Side-chain changes in a minibinder for a Paracoccus XRE regulator

The starting design was a helical minibinder of 63 residues, modelled with its first two helices lying against an XRE family transcriptional regulator from Paracoccus. Nothing here was measured: every structure and every effect on binding is a prediction.

Target sequence: MDIETKTRLAHLNDMGLAATAIRLRAAFLVTGLGQLKELARAANISRTVLSNALSGSTYPNREVMKYLYRTHRIDFNFIMNGDFSQLPGDVQDRLFPALEVAKNEWDQRENSD

Starting binder: VPDGSRLTPEDFAELSQRHLQALRRAGLTSEETLLSFFEALVAAWKKPGTARAVREAMRRTLQ

Structure prediction before any mutation:
Amino acid sequence: MDIETKTRLAHLNDMGLAATAIRLRAAFLVTGLGQLKELARAANISRTVLSNALSGSTYPNREVMKYLYRTHRIDFNFIMNGDFSQLPGDVQDRLFPALEVAKNEWDQRENSD
Amino acid sequence: VPDGSRLTPEDFAELSQRHLQALRRAGLTSEETLLSFFEALVAAWKKPGTARAVREAMRRTLQ
């Protein structure tokens, strides 16, 4: 995958709630946990706090950010800014396909009226 | 509009990104610095989400 496509998928330099939520959804897919309750338990946060971050109603809290960084090597610069320059190559290989899935789910959610 | 007025999500993101770039130019990118900056941004958004709150968050991160 070329760098221009990665830049677009990550929404590089976009710190907006929607872009951050899309990246958080992609990170959730990379965890392999599958269900909201599993990530909430792993990060030691409530399902409501996590759901609000995944819906773009709030920014992610410290606990889910630390969990993703320490356990899955998905750093704060990626989640908050879309900066993938510090991500390990094996993380990027899983994360960029997950960004496509997360973006598609996000767009369908906004168009489902 | 006074800097005590609530920012739109887009304006908040733009101002926050400018501060992140300043941290990067200064080489202040350790895990704890970035986490502290992120926490300060989240608090600024939850509090009143104003330009004043964002600038205060940055000042605390840089101290």

On binder helix 1, Ala13, Ser16 and Gln17 gathered around the target's Met15, Leu20 touched its Asn81, and Arg24 paired with its Asp83. On helix 2, Leu35 reached the target's Phe76, Phe38 its Met80, and Val42 and Trp45 its Tyr59. Binder Glu31 and Glu39 formed salt bridges with target Arg70 and Arg62, respectively. Each mutant was built on the best design so far, the current lead, and compared with it.

The first mutant changed glutamate 32 to tryptophan and phenylalanine 38 to isoleucine, and became a weaker binder in the prediction. Glu32 had only grazed target Arg62, while Phe38 had rested on target Met80. Losing the ring may have mattered, but the mutant could not be placed reliably, and either change could have been responsible.

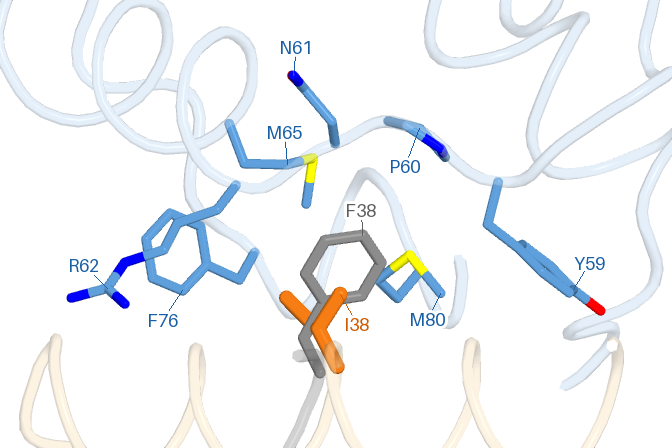
Phenylalanine 38 to isoleucine, with the old side chain gray, the new one orange, and target residues including Tyr59, Phe76 and Met80 blue. Each close-up shows one of several predicted models, with close polar atoms joined by dashes; the text counts only contacts that most of the models share.

With leucine 20 to methionine and phenylalanine 38 to leucine, the modelled interface was worse than the current lead's. The original residues had touched target Asn81 and Met80, respectively, and the new arrangement was uncertain. Both replacements were hydrophobic, which suggests that shape also mattered at one site or both.

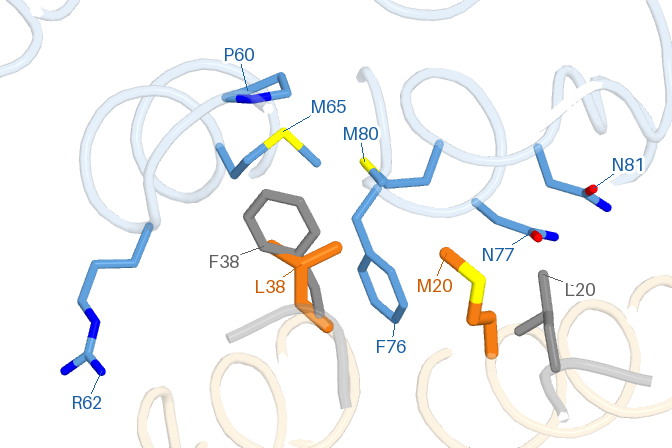
Leucine 20 to methionine and phenylalanine 38 to leucine, near target Phe76, Met80 and Asn81.

The computed effect of leucine 35 to methionine was unfavorable. Leu35 had nestled against target Arg62, Lys66 and Phe76. No dependable pose emerged for methionine, whose flexible, unbranched chain may have filled that space less well.

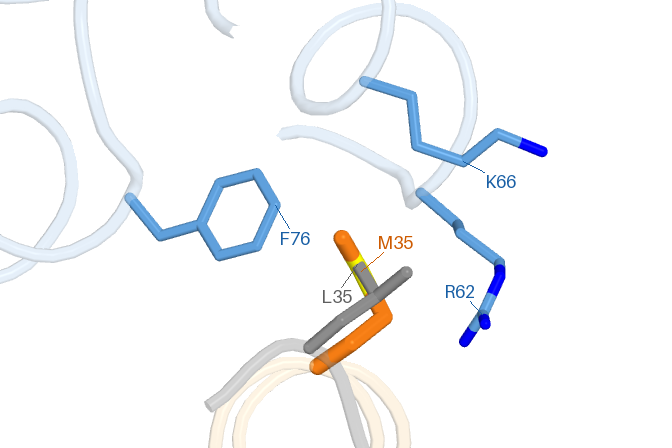
Leucine 35 to methionine, beside target Arg62, Lys66 and Phe76.

Under glutamate 31 to valine, predicted affinity moved upward. Glu31 had touched target Tyr69 and paired with Arg70. Valine gave up the salt bridge, kept Tyr69 and added target Phe76, so hydrophobic packing seems to have outweighed the charge pair in this setting. This mutant became the current lead.

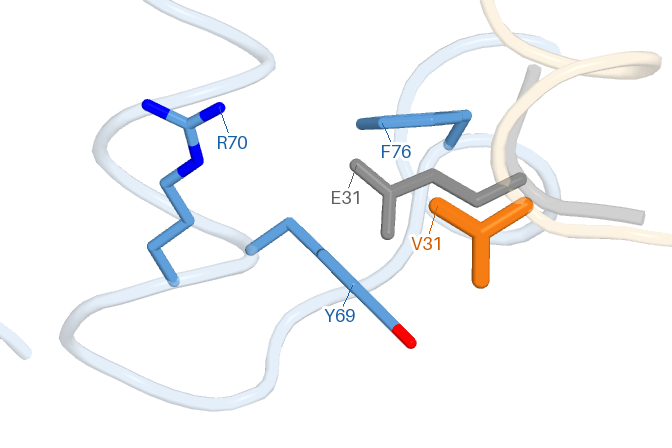
Glutamate 31 to valine, with target Tyr69, Arg70 and Phe76.

Glutamate 39 to arginine came next, and modelled binding deteriorated sharply. Glu39 had formed a salt bridge with target Arg62. The mutant's placement was unclear, but putting one positive charge opposite another probably turned attraction into repulsion.

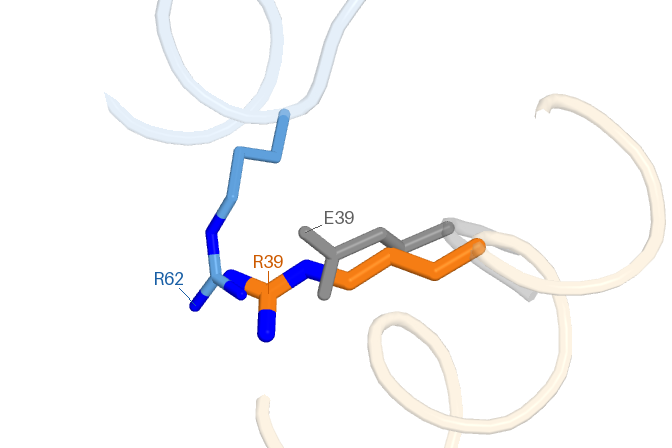
Glutamate 39 to arginine, overlaid on the earlier pose beside target Arg62.

Once phenylalanine 38 was changed to histidine, the design was predicted to bind far more weakly. In the current lead, Phe38 sat among target Met15, Phe76 and Met80. Histidine yielded no trustworthy pose, and its smaller, polar ring was presumably a poor match for those oily neighbors.

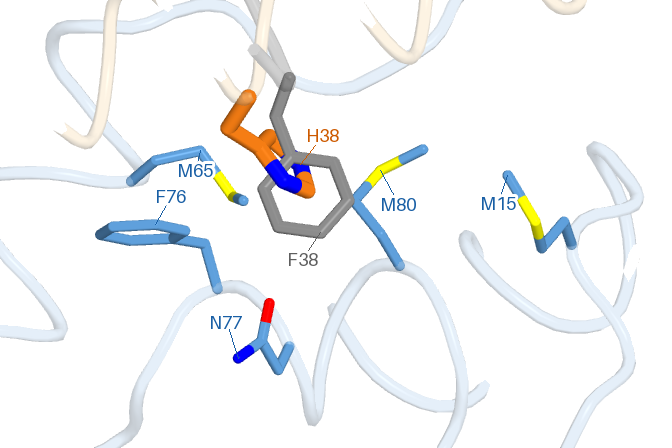
Phenylalanine 38 to histidine, among target residues including Met15, Phe76 and Met80.

For phenylalanine 12 to glutamate, the computed interface was far worse. Phe12, on helix 1, had leaned on target Tyr59 in the current lead. Where glutamate would sit was unresolved, but a carboxylate is an unlikely substitute for packing between aromatic rings.

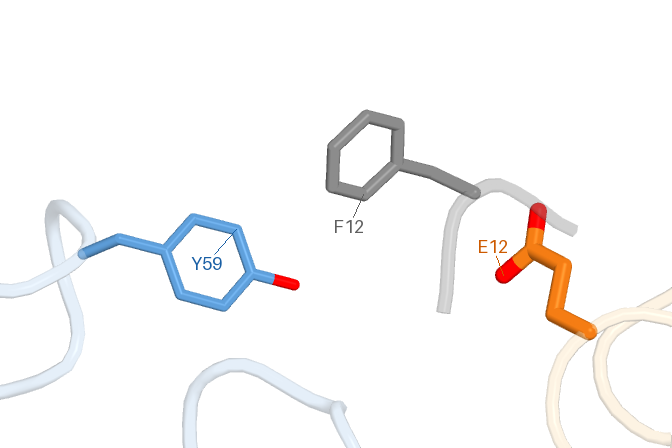
Phenylalanine 12 to glutamate, overlaid on the earlier pose beside target Tyr59.

Serine 16 to isoleucine, together with phenylalanine 38 to leucine, had a strongly unfavorable predicted effect. One change added bulk beside target Met15, and the other removed the ring lying against Met15, Phe76 and Met80. Crowding and lost packing were both plausible, with no reliable structure to tell them apart.

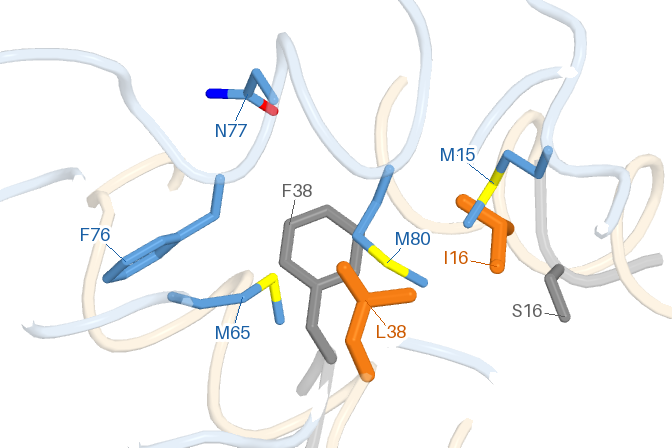
Serine 16 to isoleucine and phenylalanine 38 to leucine, overlaid on the earlier pose near target Met15, Phe76 and Met80.

Under alanine 13 to valine and valine 31 to methionine, expected affinity fell steeply. Ala13 had touched target Met15, and Val31 had met target Tyr69 and Phe76. Either larger side chain might have been hard to accommodate, though the complex was too uncertain to show this.

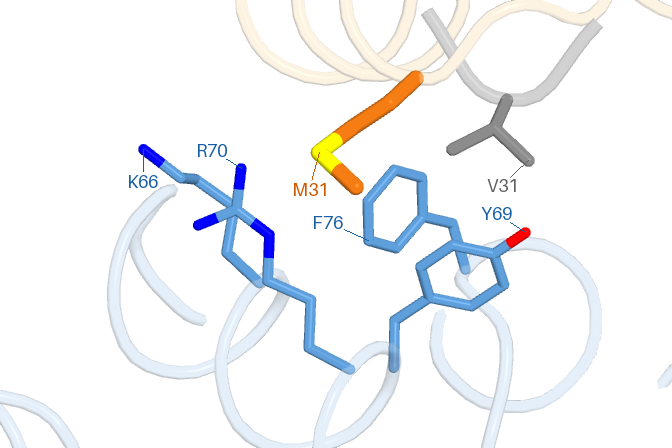
Valine 31 to methionine, with target Lys66, Tyr69, Arg70 and Phe76.

Serine 16 to alanine came with proline 48 to serine, and modelled binding improved greatly. Ala16 lay against target Met15 as serine had, while position 48 made no lasting target contact in either form. Binder Leu20 gained target Met15, Leu34 gained target Phe76, and Leu35 traded Phe76 for target Met65. Binder Val31 also let go of Phe76, and Val42 lost target Tyr59. Alanine may have suited the methionine and steadied helix 1, or removing proline may have let helix 2 settle differently. Both changes passed into the current lead.

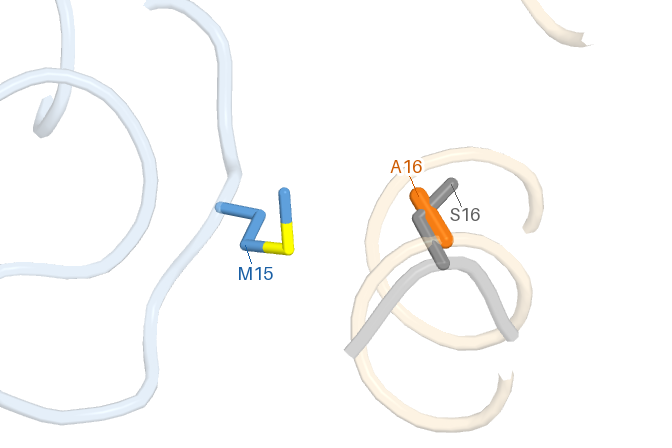
Serine 16 to alanine, beside target Met15.

Once valine 31 was changed back to glutamate, the design became a much weaker binder in the prediction. Glu31 kept target Tyr69, added Phe76 and restored the Arg70 salt bridge, so its own contacts did not explain the drop. Among gains and losses elsewhere, binder Ser36 lost a hydrogen bond to target Arg62, and binder Phe37 and Phe38 left target Phe76 and Tyr59, respectively.

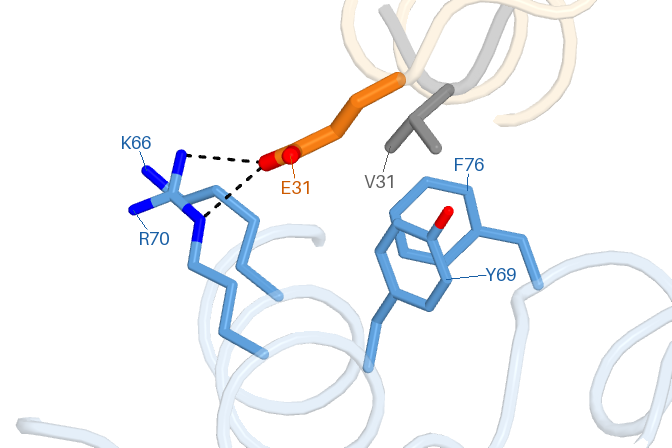
Valine 31 to glutamate, with target Lys66, Tyr69, Arg70 and Phe76.

With alanine 16 to proline, leucine 34 to glutamine and leucine 35 to phenylalanine, the modelled interface was far worse. No pose was convincing, and each change offered a possible cause. Proline could have disrupted helix 1 beside target Met15, glutamine put a polar group where leucine had met target Phe76, and phenylalanine could have crowded target Arg62, Met65 and Lys66.

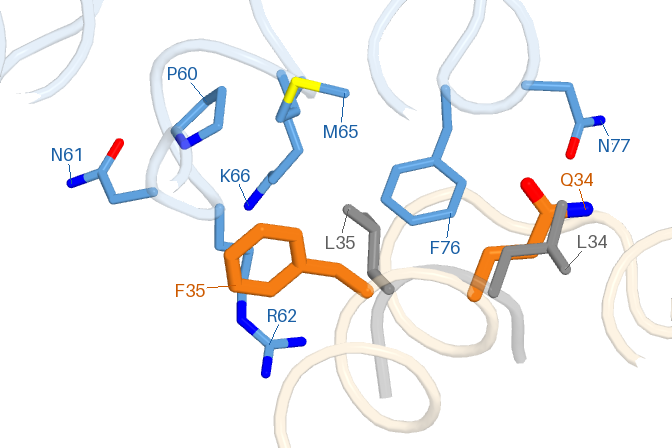
Leucine 34 to glutamine and leucine 35 to phenylalanine, near target Arg62, Met65, Lys66 and Phe76.

The computed effect of phenylalanine 12 to leucine plus leucine 34 to methionine was strongly unfavorable. Met34 still touched target Phe76, but Leu12 met target Met15 instead of Tyr59, and the binder shifted. Its Ala16 lost Met15, its Gln17 lost a hydrogen bond to target Asn13, and its Glu10 approached the similarly charged target Asp14. The Phe12 ring may have helped keep helix 1 in register, although the two changes were not separated.

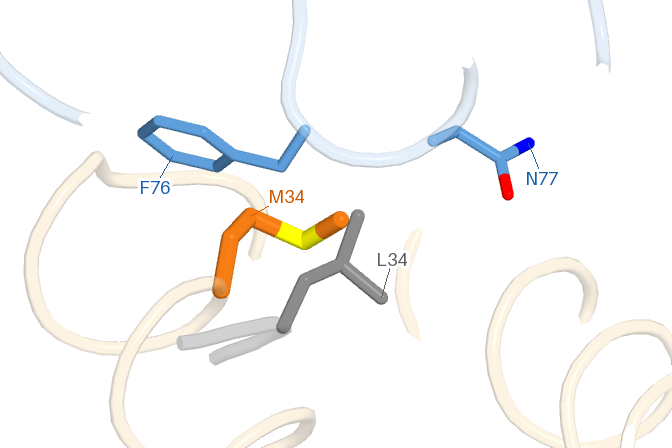
Leucine 34 to methionine, with target Phe76 and Asn77.

Under alanine 16 to glycine, predicted affinity dropped a long way. The change removed the methyl group facing target Met15 and left no well-defined pose. Glycine also tends to loosen helices, so both packing and backbone stability may have suffered.

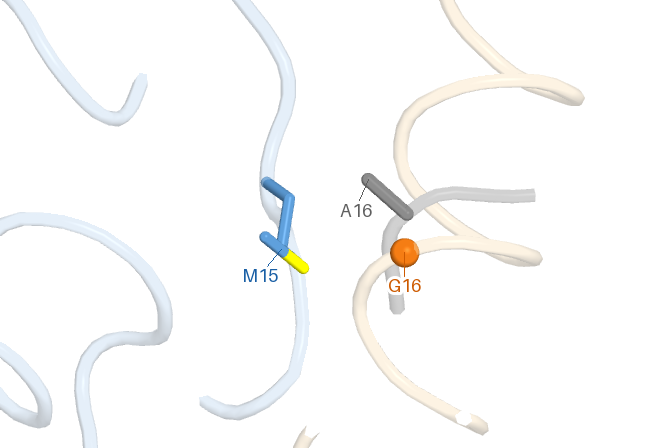
Alanine 16 to glycine, beside target Met15.

Valine 31 to glutamate was then paired with leucine 62 to isoleucine, and computed binding deteriorated greatly. Glu31 stayed on target Tyr69 without a salt bridge, while binder position 62, on helix 3, had no consistent target contact before or after. Binder Leu35 gained target Phe76 as Phe37 lost it, and binder Val42 regained target Tyr59. These modest shifts did not account for so large a loss.

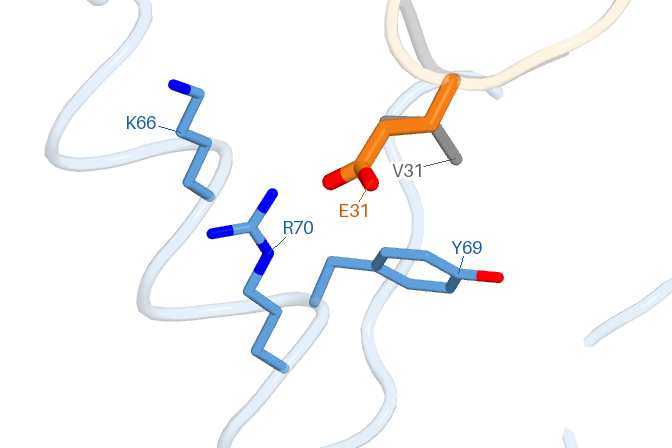
Valine 31 to glutamate, with target Lys66, Tyr69 and Arg70.

Once valine 31 to glutamate, serine 36 to aspartate and phenylalanine 37 to alanine were introduced together, the design was predicted to bind far more tightly. Glu31 now lay against target Tyr69, Asp75 and Phe76 and hydrogen-bonded to the Phe76 backbone, despite the nearby negative charge of Asp75. Asp36 replaced serine's hydrogen bond to target Arg62 with a salt bridge, and Ala37 gave up the contact with Phe76. On helix 1, Gln17 switched its hydrogen bond to the backbone of target Asn13 and added one to target Asn81.

The new salt bridge may have driven the gain, or removing the Phe37 ring may have let Glu31 reach the backbone. No single change could be credited, and all three entered the current lead.

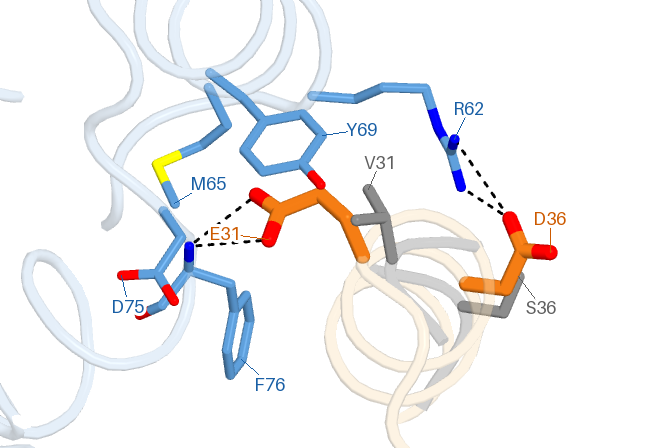
Valine 31 to glutamate and serine 36 to aspartate, with target Arg62, Met65, Tyr69, Asp75 and Phe76.

For glutamate 31 to proline with glutamate 39 to phenylalanine, the predicted interface was far worse. Pro31 touched only target Phe76 and lacked the hydrogen bond to its backbone. Phe39 spread across target Pro60, Asn61, Arg62 and Met65 but forfeited its salt bridge, and binder Arg24 lost its own with target Asp83. The added packing apparently could not repay the lost polar interactions.

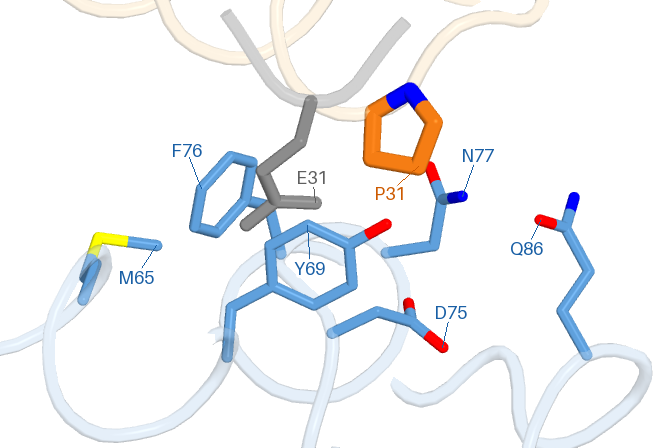
Glutamate 31 to proline, near target residues including Tyr69, Asp75 and Phe76.

The best design overall carried serine 16 to alanine, serine 36 to aspartate, phenylalanine 37 to alanine and proline 48 to serine, with position 31 back at its original glutamate. It was predicted to bind far better than the start, through a confidently modelled interface.

Final binder: VPDGSRLTPEDFAELAQRHLQALRRAGLTSEETLLDAFEALVAAWKKSGTARAVREAMRRTLQ

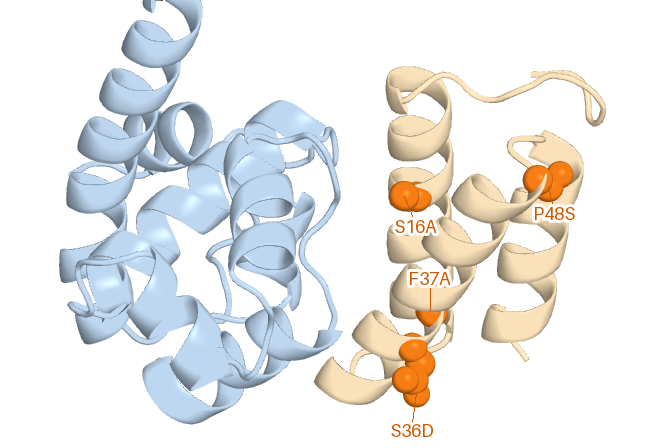
The final complex, with the target pale blue, the binder pale orange and the side chains that differ from the start as orange spheres.

Against this target, the predictions favored a closely fitted hydrophobic center. Small alanines at binder positions 13 and 16 lay against target Met15, leucines at 34 and 35 covered target Phe76, and binder Phe12 and Trp45 met target Tyr59. Binder Phe38 touched all three of those target residues as well as Met80. Around that center, the favored design placed acids at 36 and 39 opposite target Arg62, Arg24 opposite target Asp83, and Gln17 between target Asn13 and Asn81. Position 31 depended on its surroundings: valine beat glutamate in direct comparisons, yet the best design held glutamate alongside Asp36 and Ala37.

The predictions argued against a positive charge facing target Arg62, glycine at binder position 16 and methionine at 35. They also favored keeping Phe12 and Phe38, since every mutant that replaced either, alone or with other changes, fared worse.